A nanobody against an MmcQ/YjbR family protein

A surface that mixes hydrocarbon with charge poses a double problem: a binder must cover the nonpolar groups without stranding the charged ones away from water. This largely helical site on an MmcQ/YjbR family DNA-binding protein from Bacillota was such a surface, with leucines and a methionine among acidic and basic side chains. All structures and outcomes described here were computed, not measured.

Target sequence: MLRHRHNRKWFAVVMEVPRCKLHLEGEGTVDVLNLKCEPLMIGPLRHEPGVLPAYHMNKEHWITILLDSPFPPETIRSLLDLSFDLTR

Starting nanobody: EVQLVESGGGLVQPGGSLRLSCAASGRTSSIRKMAWFRQAPGQEREFVAGILVSSGFTLYADSVRGRFTNSRDNSKNTLYLQMNSLRAEDTAVYYCAARARYDPNIPYSDDDGYYWGQGTLVTVSS

Modelled complex:
């Protein structure tokens, strides 16, 4: 949903995704945020609750964060800033 | 420009501990991420630990998780790496690195988007 004006690249994508598509239990959908990350960060971030393999994005360069999760909002802001810089 | 100076390397026995420090200077308010990398002889440089400056969130490579603790003193712009339960395979030159916010009015000169220190040698040996 968010892209740079000058090069039209995405740096953040908010999606509503069926739980079954993310291999989550239960019915219905969840809100997720896709962010671009350095490849070196993806493994370490995947250890955190609420972080999943990228949905509909390159898994080597993107992660998916469940917005209804214990993942800290302050960390999301930091990751947004880094994604913005990576895609500039 | 950001400048980074590492210290605290040395010789330590297996199972021992060391604490590395990295003092940042220059335009430190632009730093968004700091990290430790290491390079052993004949190996490619590898990520060890990182910290997101604004949140304090820490990240670790699988090889060091549970043994190393990354932390930062914002008032001193100093990054620390507490290394416990050291093993021979932890022997390497340890580099401090920092990633700054992009600013089109300031030249951004490194190939990976990082500023790098000169490194500090850690030797784990009997």
């Amino acid at each position: 949903m968010l892209r740079h004006r000058h090069n039209r690249k995405w740096f953040a994508v908010v999606m509503e995704v069926p739980r079954c598509k993310l291999h989550l239990e239960g019915e219905g959908t969840v809100d997720v945020l896709n962010l671009k990350c350095e490849p070196l960060m993806i493994g370490p971030l995947r250890h955190e609750p609420g972080v999943l393999p990228a949905y509909h994005m390159n898994k080597e360069h993107w992660i998916t964060i469940l917005l209804d999760s214990p993942f800290p909002p302050e960390t999301i802001r930091s990751l947004l800033d880094l994604s913005f810089d990576l895609t500039r | 420009e950001v400048q980074l100076v590492e210290s605290g390397g040395g010789l330590v026995q297996p199972g021992g501990s060391l604490r590395l420090s990295c003092a940042a200077s220059g335009r430190t308010s632009s730093i968004r991420k700091m990290a430790w990398f290491r390079q052993a002889p004949g190996q490619e440089r590898e990520f060890v630990a990182g910290i997101l400056v604004s949140s304090g969130f820490t990240l670790y490579a699988d090889s060091v998780r549970g043994r190393f603790t990354n932390s930062r003193d914002n008032s001193k712009n100093t990054l620390y790496l507490q290394m416990n339960s050291l093993r021979a395979e932890d022997t390497a030159v340890y580099y401090c690195a920092a990633r700054a916010r992009y600013d089109p009015n300031i030249p951004y000169s490194d190939d990976d988007g990082y500023y790098w220190g000169q490194g500090t040698l850690v030797t784990v040996s009997s």

The first candidate changed S to R at position 54 in CDR2, where serine hydrogen-bonded to target S78. Should the binder carry this mutation, the prediction ran, its affinity would fall. No reliable pose emerged to explain why, and the starting design remained the parent, the best design so far.

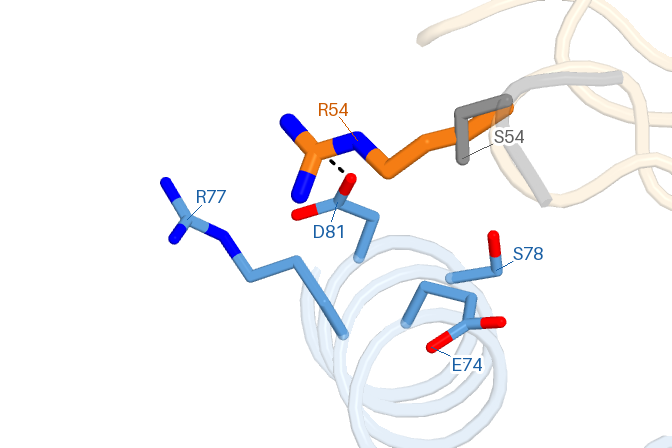
S to R at position 54 near target E74, R77, S78 and D81, with the old side chain gray, the new one orange and target residues blue. Only one of the repeated predictions is pictured each time, with dashes for its possible hydrogen bonds; some don't hold up in repeat predictions, and the text doesn't count them.

Next came D to P at position 110, a CDR3 residue without lasting target contact. Introducing proline was predicted to leave binding about intact, and it was not kept. Proline also stayed clear of the target, although binder R99 gained a salt bridge to target E38.

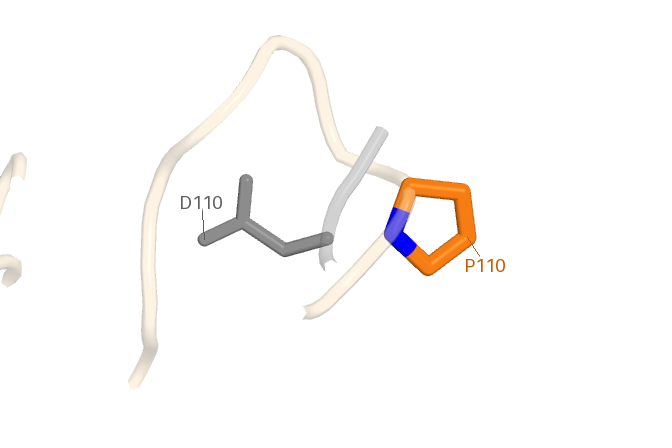
D to P at position 110, with no target residue near enough to draw.

In CDR1, K to F at position 33 replaced a lysine that paired with target E38 and lay against M41. Once this was adopted, the modelled binder held more tightly, and it became the parent. The ring covered target L40, M41 and L82, while binder R99 took over the bridge to E38. Nonpolar surface was probably buried without leaving the acid unpaired.

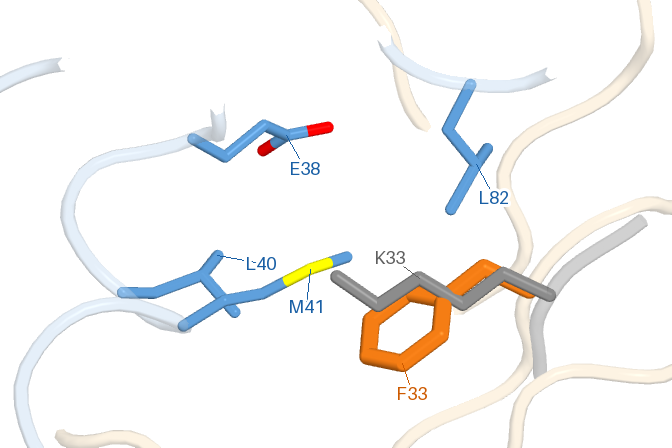
K to F at position 33, with target E38, L40, M41 and L82.

The neighboring mutation, R to L at position 32, removed an arginine resting on target L82. Compared with the parent, this candidate showed a predicted gain in affinity and was carried forward. Leucine touched target L82 and D85, and binder R99 and R101 formed salt bridges to D85 and D81, respectively. Removing one arginine may have let others reach these acids.

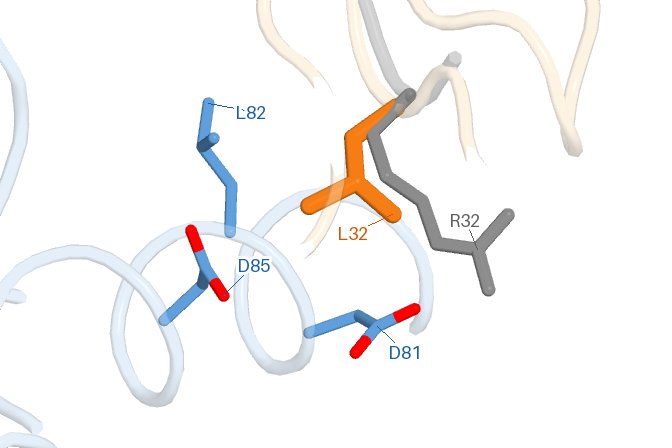
R to L at position 32, with target D81, L82 and D85.

F to V at position 33 replaced the ring lying on target L40 and M41. With valine, affinity was expected to fall. It reached only target L82, apparently too short to cover the patch.

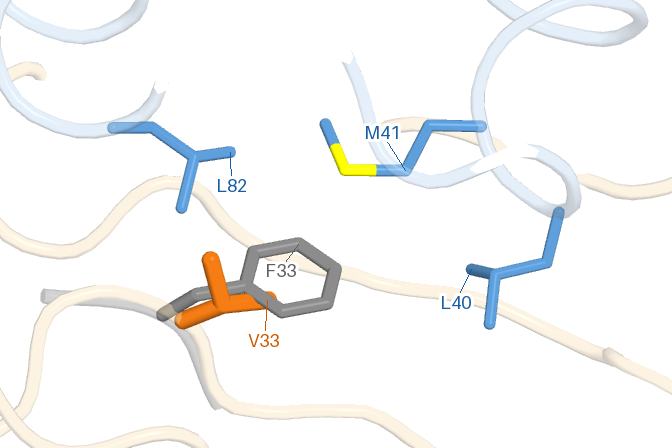
F to V at position 33, with target L40, M41 and L82.

F to R at position 57 altered a CDR2 contact with target E48 and T75. Introducing arginine lowered predicted binding. It paired with E48 and touched P72 and T75, but binder L59 lost target P44, a cost the new salt bridge perhaps could not repay.

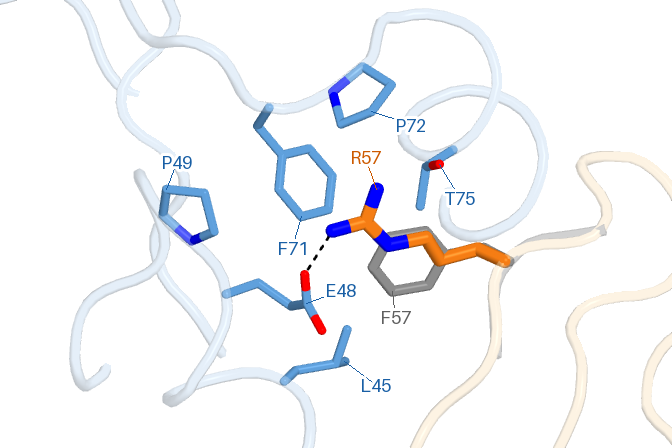
F to R at position 57, with target L45, E48, P72 and T75.

In CDR3, Y to M at position 114 exchanged a tyrosine that lay against target E38 and hydrogen-bonded to it. With methionine in place, the modelled binder held far more loosely. The new side chain only grazed E38, suggesting that the ring, its hydroxyl or both mattered.

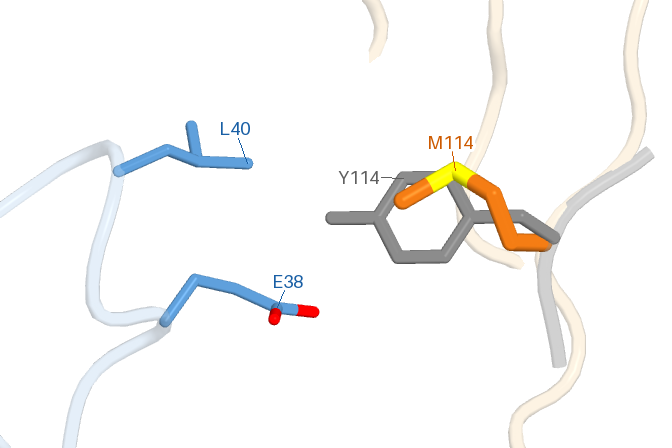
Y to M at position 114, with target E38 and L40.

Another candidate combined S to R at position 54, F to H at position 57 and A to V at position 100. Serine had bonded to target S78, phenylalanine had touched E48 and T75, and alanine had skimmed D85. Against the parent, the combination showed a computed gain in affinity and replaced it. R54 lay along target R77 and S78 and paired with D81, despite the like charge of R77. H57 hydrogen-bonded to target E48 and T75 and touched P72, while V100 remained marginal. The polar contacts plausibly helped, but R54 alone had fared worse in the starting design, and no single mutation could be credited.

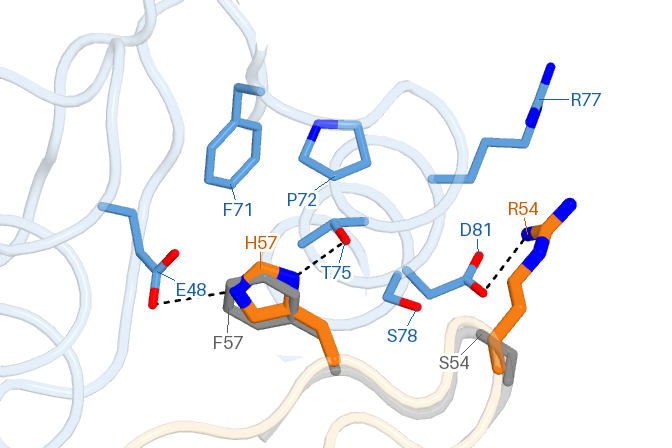
F to H at position 57 and S to R at position 54, with target E48, T75, R77, S78 and D81.

F to I at position 33 put a branched chain where the ring met target L40 and M41. Should the binder carry it, affinity was predicted to drop. Isoleucine touched target E38, M41 and L82 but missed L40, and binder R54 lost its salt bridge. Hydrophobicity alone seemed insufficient.

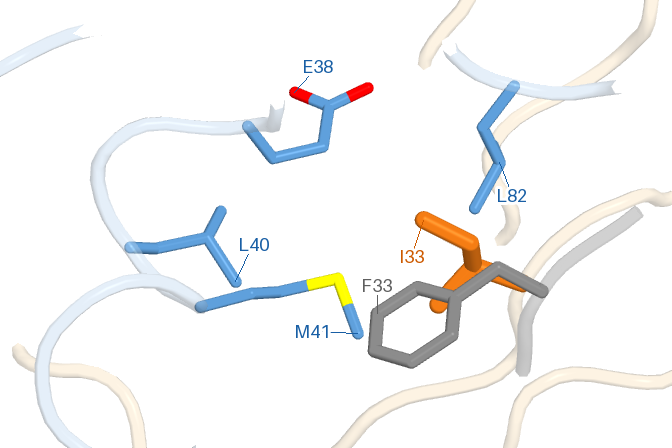
F to I at position 33, with target E38, L40, M41 and L82.

F to L at position 33, L to Q at position 52 and Y to E at position 114 came together. The old residues had contacted target L40 and M41, S78 and L79, and E38, respectively. Introducing the set sharply lowered predicted binding. No trustworthy pose was found, so lost nonpolar contact and repulsion from E38 remained conjectures.

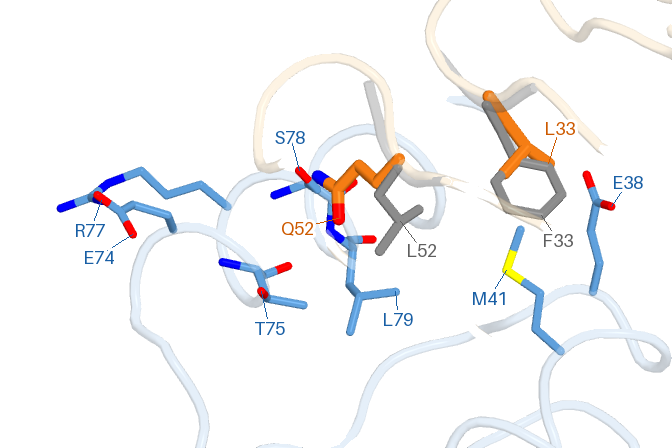
L to Q at position 52 and F to L at position 33, laid onto the parent's pose, with target E38, M41, S78 and L79.

F to N at position 33 substituted an amide for the ring on target L40 and M41. Once it did, the binder was predicted to hold far more loosely. Asparagine merely brushed target E38, M41 and L82, and was probably too small and polar for the patch.

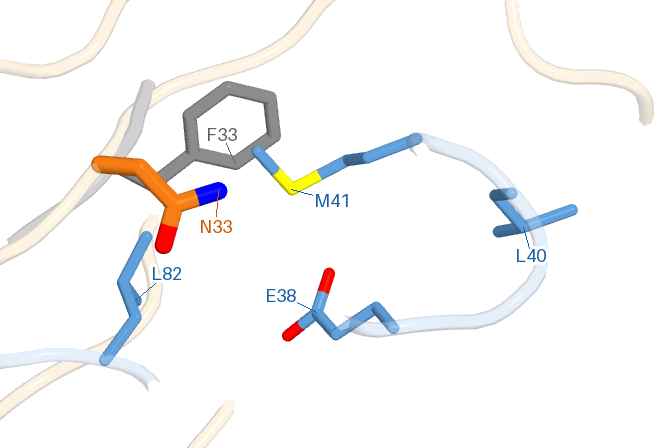
F to N at position 33, with target E38, L40, M41 and L82.

The next candidate carried S to A at position 55, T to P at position 58 and D to P at position 110. Serine had touched target E74 and T75 and bonded to S78, threonine had grazed E48, and aspartate had no steady partner. Relative to the parent, predicted affinity rose, and all three were kept. A55 retained the packing and a backbone hydrogen bond to target S78 but lost the side-chain bond, and neither proline added contacts. The contacts did not explain the gain, though the prolines may have stiffened the loops.

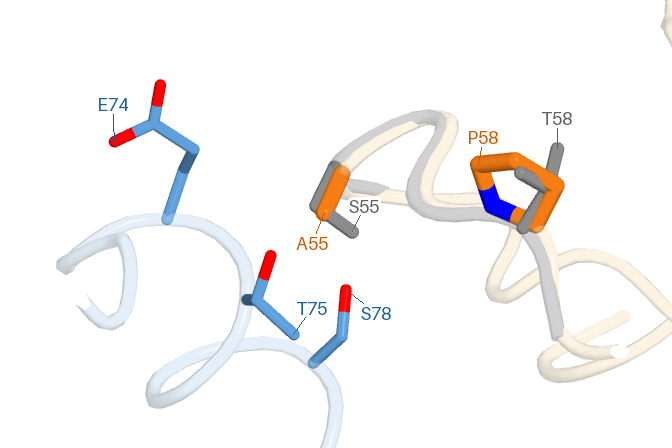
S to A at position 55 and T to P at position 58, with target E74, T75 and S78.

F to Y at position 33, R to N at position 54 and Y to F at position 114 changed residues engaging target L40 and M41; R77, S78 and D81; and E38, respectively. With all three, affinity was expected to fall steeply. Y33 kept the ring's contacts, but N54 and F114 scarcely reached the target. Losing their predecessors' salt bridge and hydrogen bond probably hurt, even though binder R101 picked up D81.

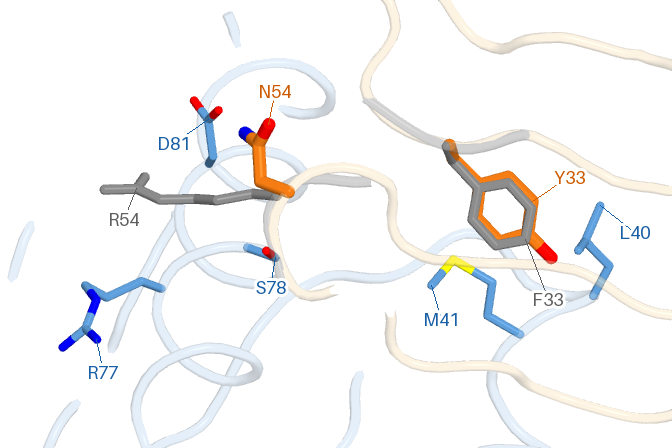
R to N at position 54 and F to Y at position 33, with target L40, M41, R77, S78 and D81.

L to Y at position 52, H to Q at position 57 and Y to R at position 102 followed. Leucine had touched target M41, S78 and L79, histidine had bonded to E48 and T75, and tyrosine had engaged D85 and R88. Introducing them lowered computed binding. Y52 and R102 made new contacts, but Q57 kept only target P72, and binder F33 and F47 both left L40. Those losses may have outweighed the additions.

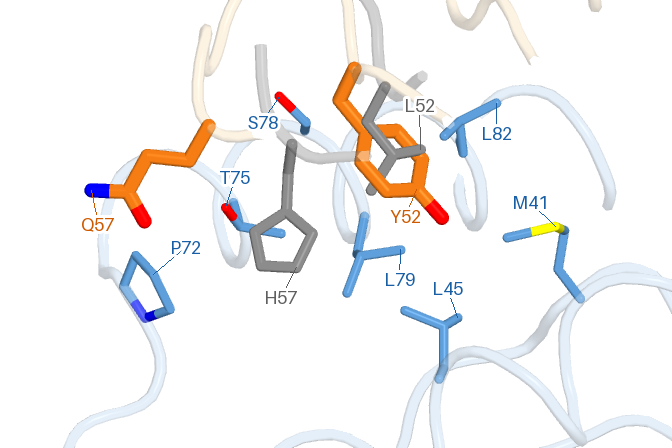
L to Y at position 52 and H to Q at position 57, with target M41, P72, T75, S78, L79 and L82.

R to I at position 99 replaced the CDR3 arginine bridging target E38 and D85. With this change, the modelled binder held more loosely. Isoleucine lay against target E38 and L82 but could offer neither acid a countercharge, the likely cause.

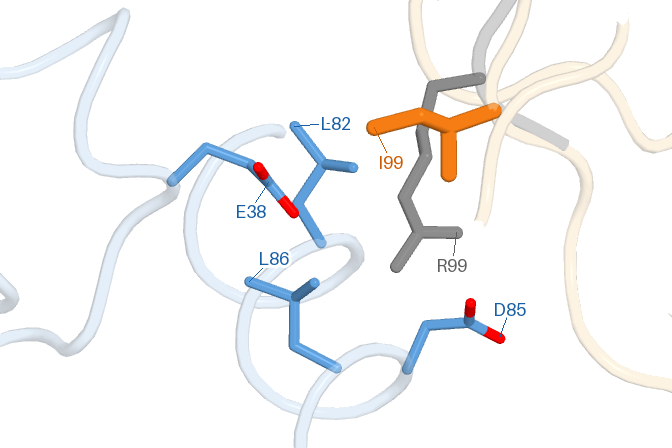
R to I at position 99, with target E38, L82, D85 and L86.

L to D at position 32, R to E at position 99 and Y to F at position 102 altered residues that all contacted target D85, along with L82, E38 and R88, respectively. Compared with the parent, the candidate showed a predicted loss of affinity. The pose shifted, with E99 bonding to the backbone of target L40 and M41 and F102 only skimming E38. Both new acids sat near E38, suggesting charge repulsion.

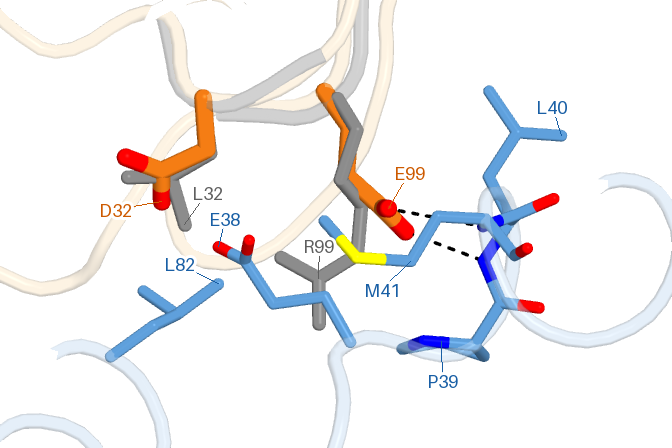
R to E at position 99 and L to D at position 32, with the parent laid onto the new pose beside target E38, L40, M41 and L82.

F to Y at position 33 was also tried alone, adding a hydroxyl to the ring on target L40 and M41. Should the binder carry it, affinity was predicted to decline. Tyrosine kept both contacts and added target L82, so the contacts gave no explanation. Partly burying the hydroxyl may have been costly.

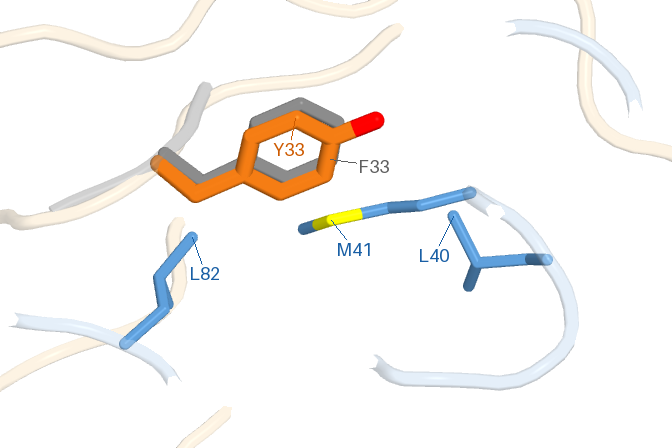
F to Y at position 33, with target L40, M41 and L82.

The best design was therefore the twelfth candidate, carrying the substituted residues L32, F33, R54, A55, H57, P58, V100 and P110. Its interface was confidently modelled, and its predicted binding far exceeded that of the start.

Final nanobody: EVQLVESGGGLVQPGGSLRLSCAASGRTSSILFMAWFRQAPGQEREFVAGILVRAGHPLYADSVRGRFTNSRDNSKNTLYLQMNSLRAEDTAVYYCAARVRYDPNIPYSPDDGYYWGQGTLVTVSS

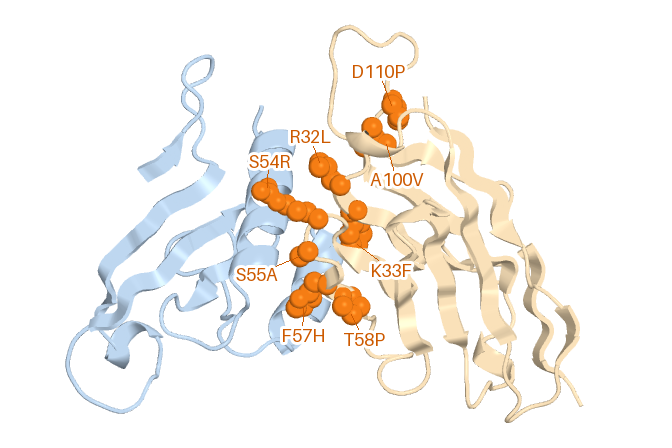
The whole final complex, with the target pale blue, the binder pale orange and the mutated side chains as orange spheres.

The predictions favored a nonpolar center with matched polar groups around it. Phenylalanine at binder position 33 covered target L40 and M41, supported by framework F37, F47 and L59, with L32 and L52 on adjacent nonpolar surface. The target's acids were best served by binder R99 between E38 and D85 and Y114 hydrogen-bonded to E38. Binder H57 and R54, facing E48 and D81, were favored only in combination, as were A55, V100 and the prolines. The predictions argued against smaller or more polar residues at position 33, arginine at 57, removing the charge at 99, replacing tyrosine at 114, and placing acids near target E38.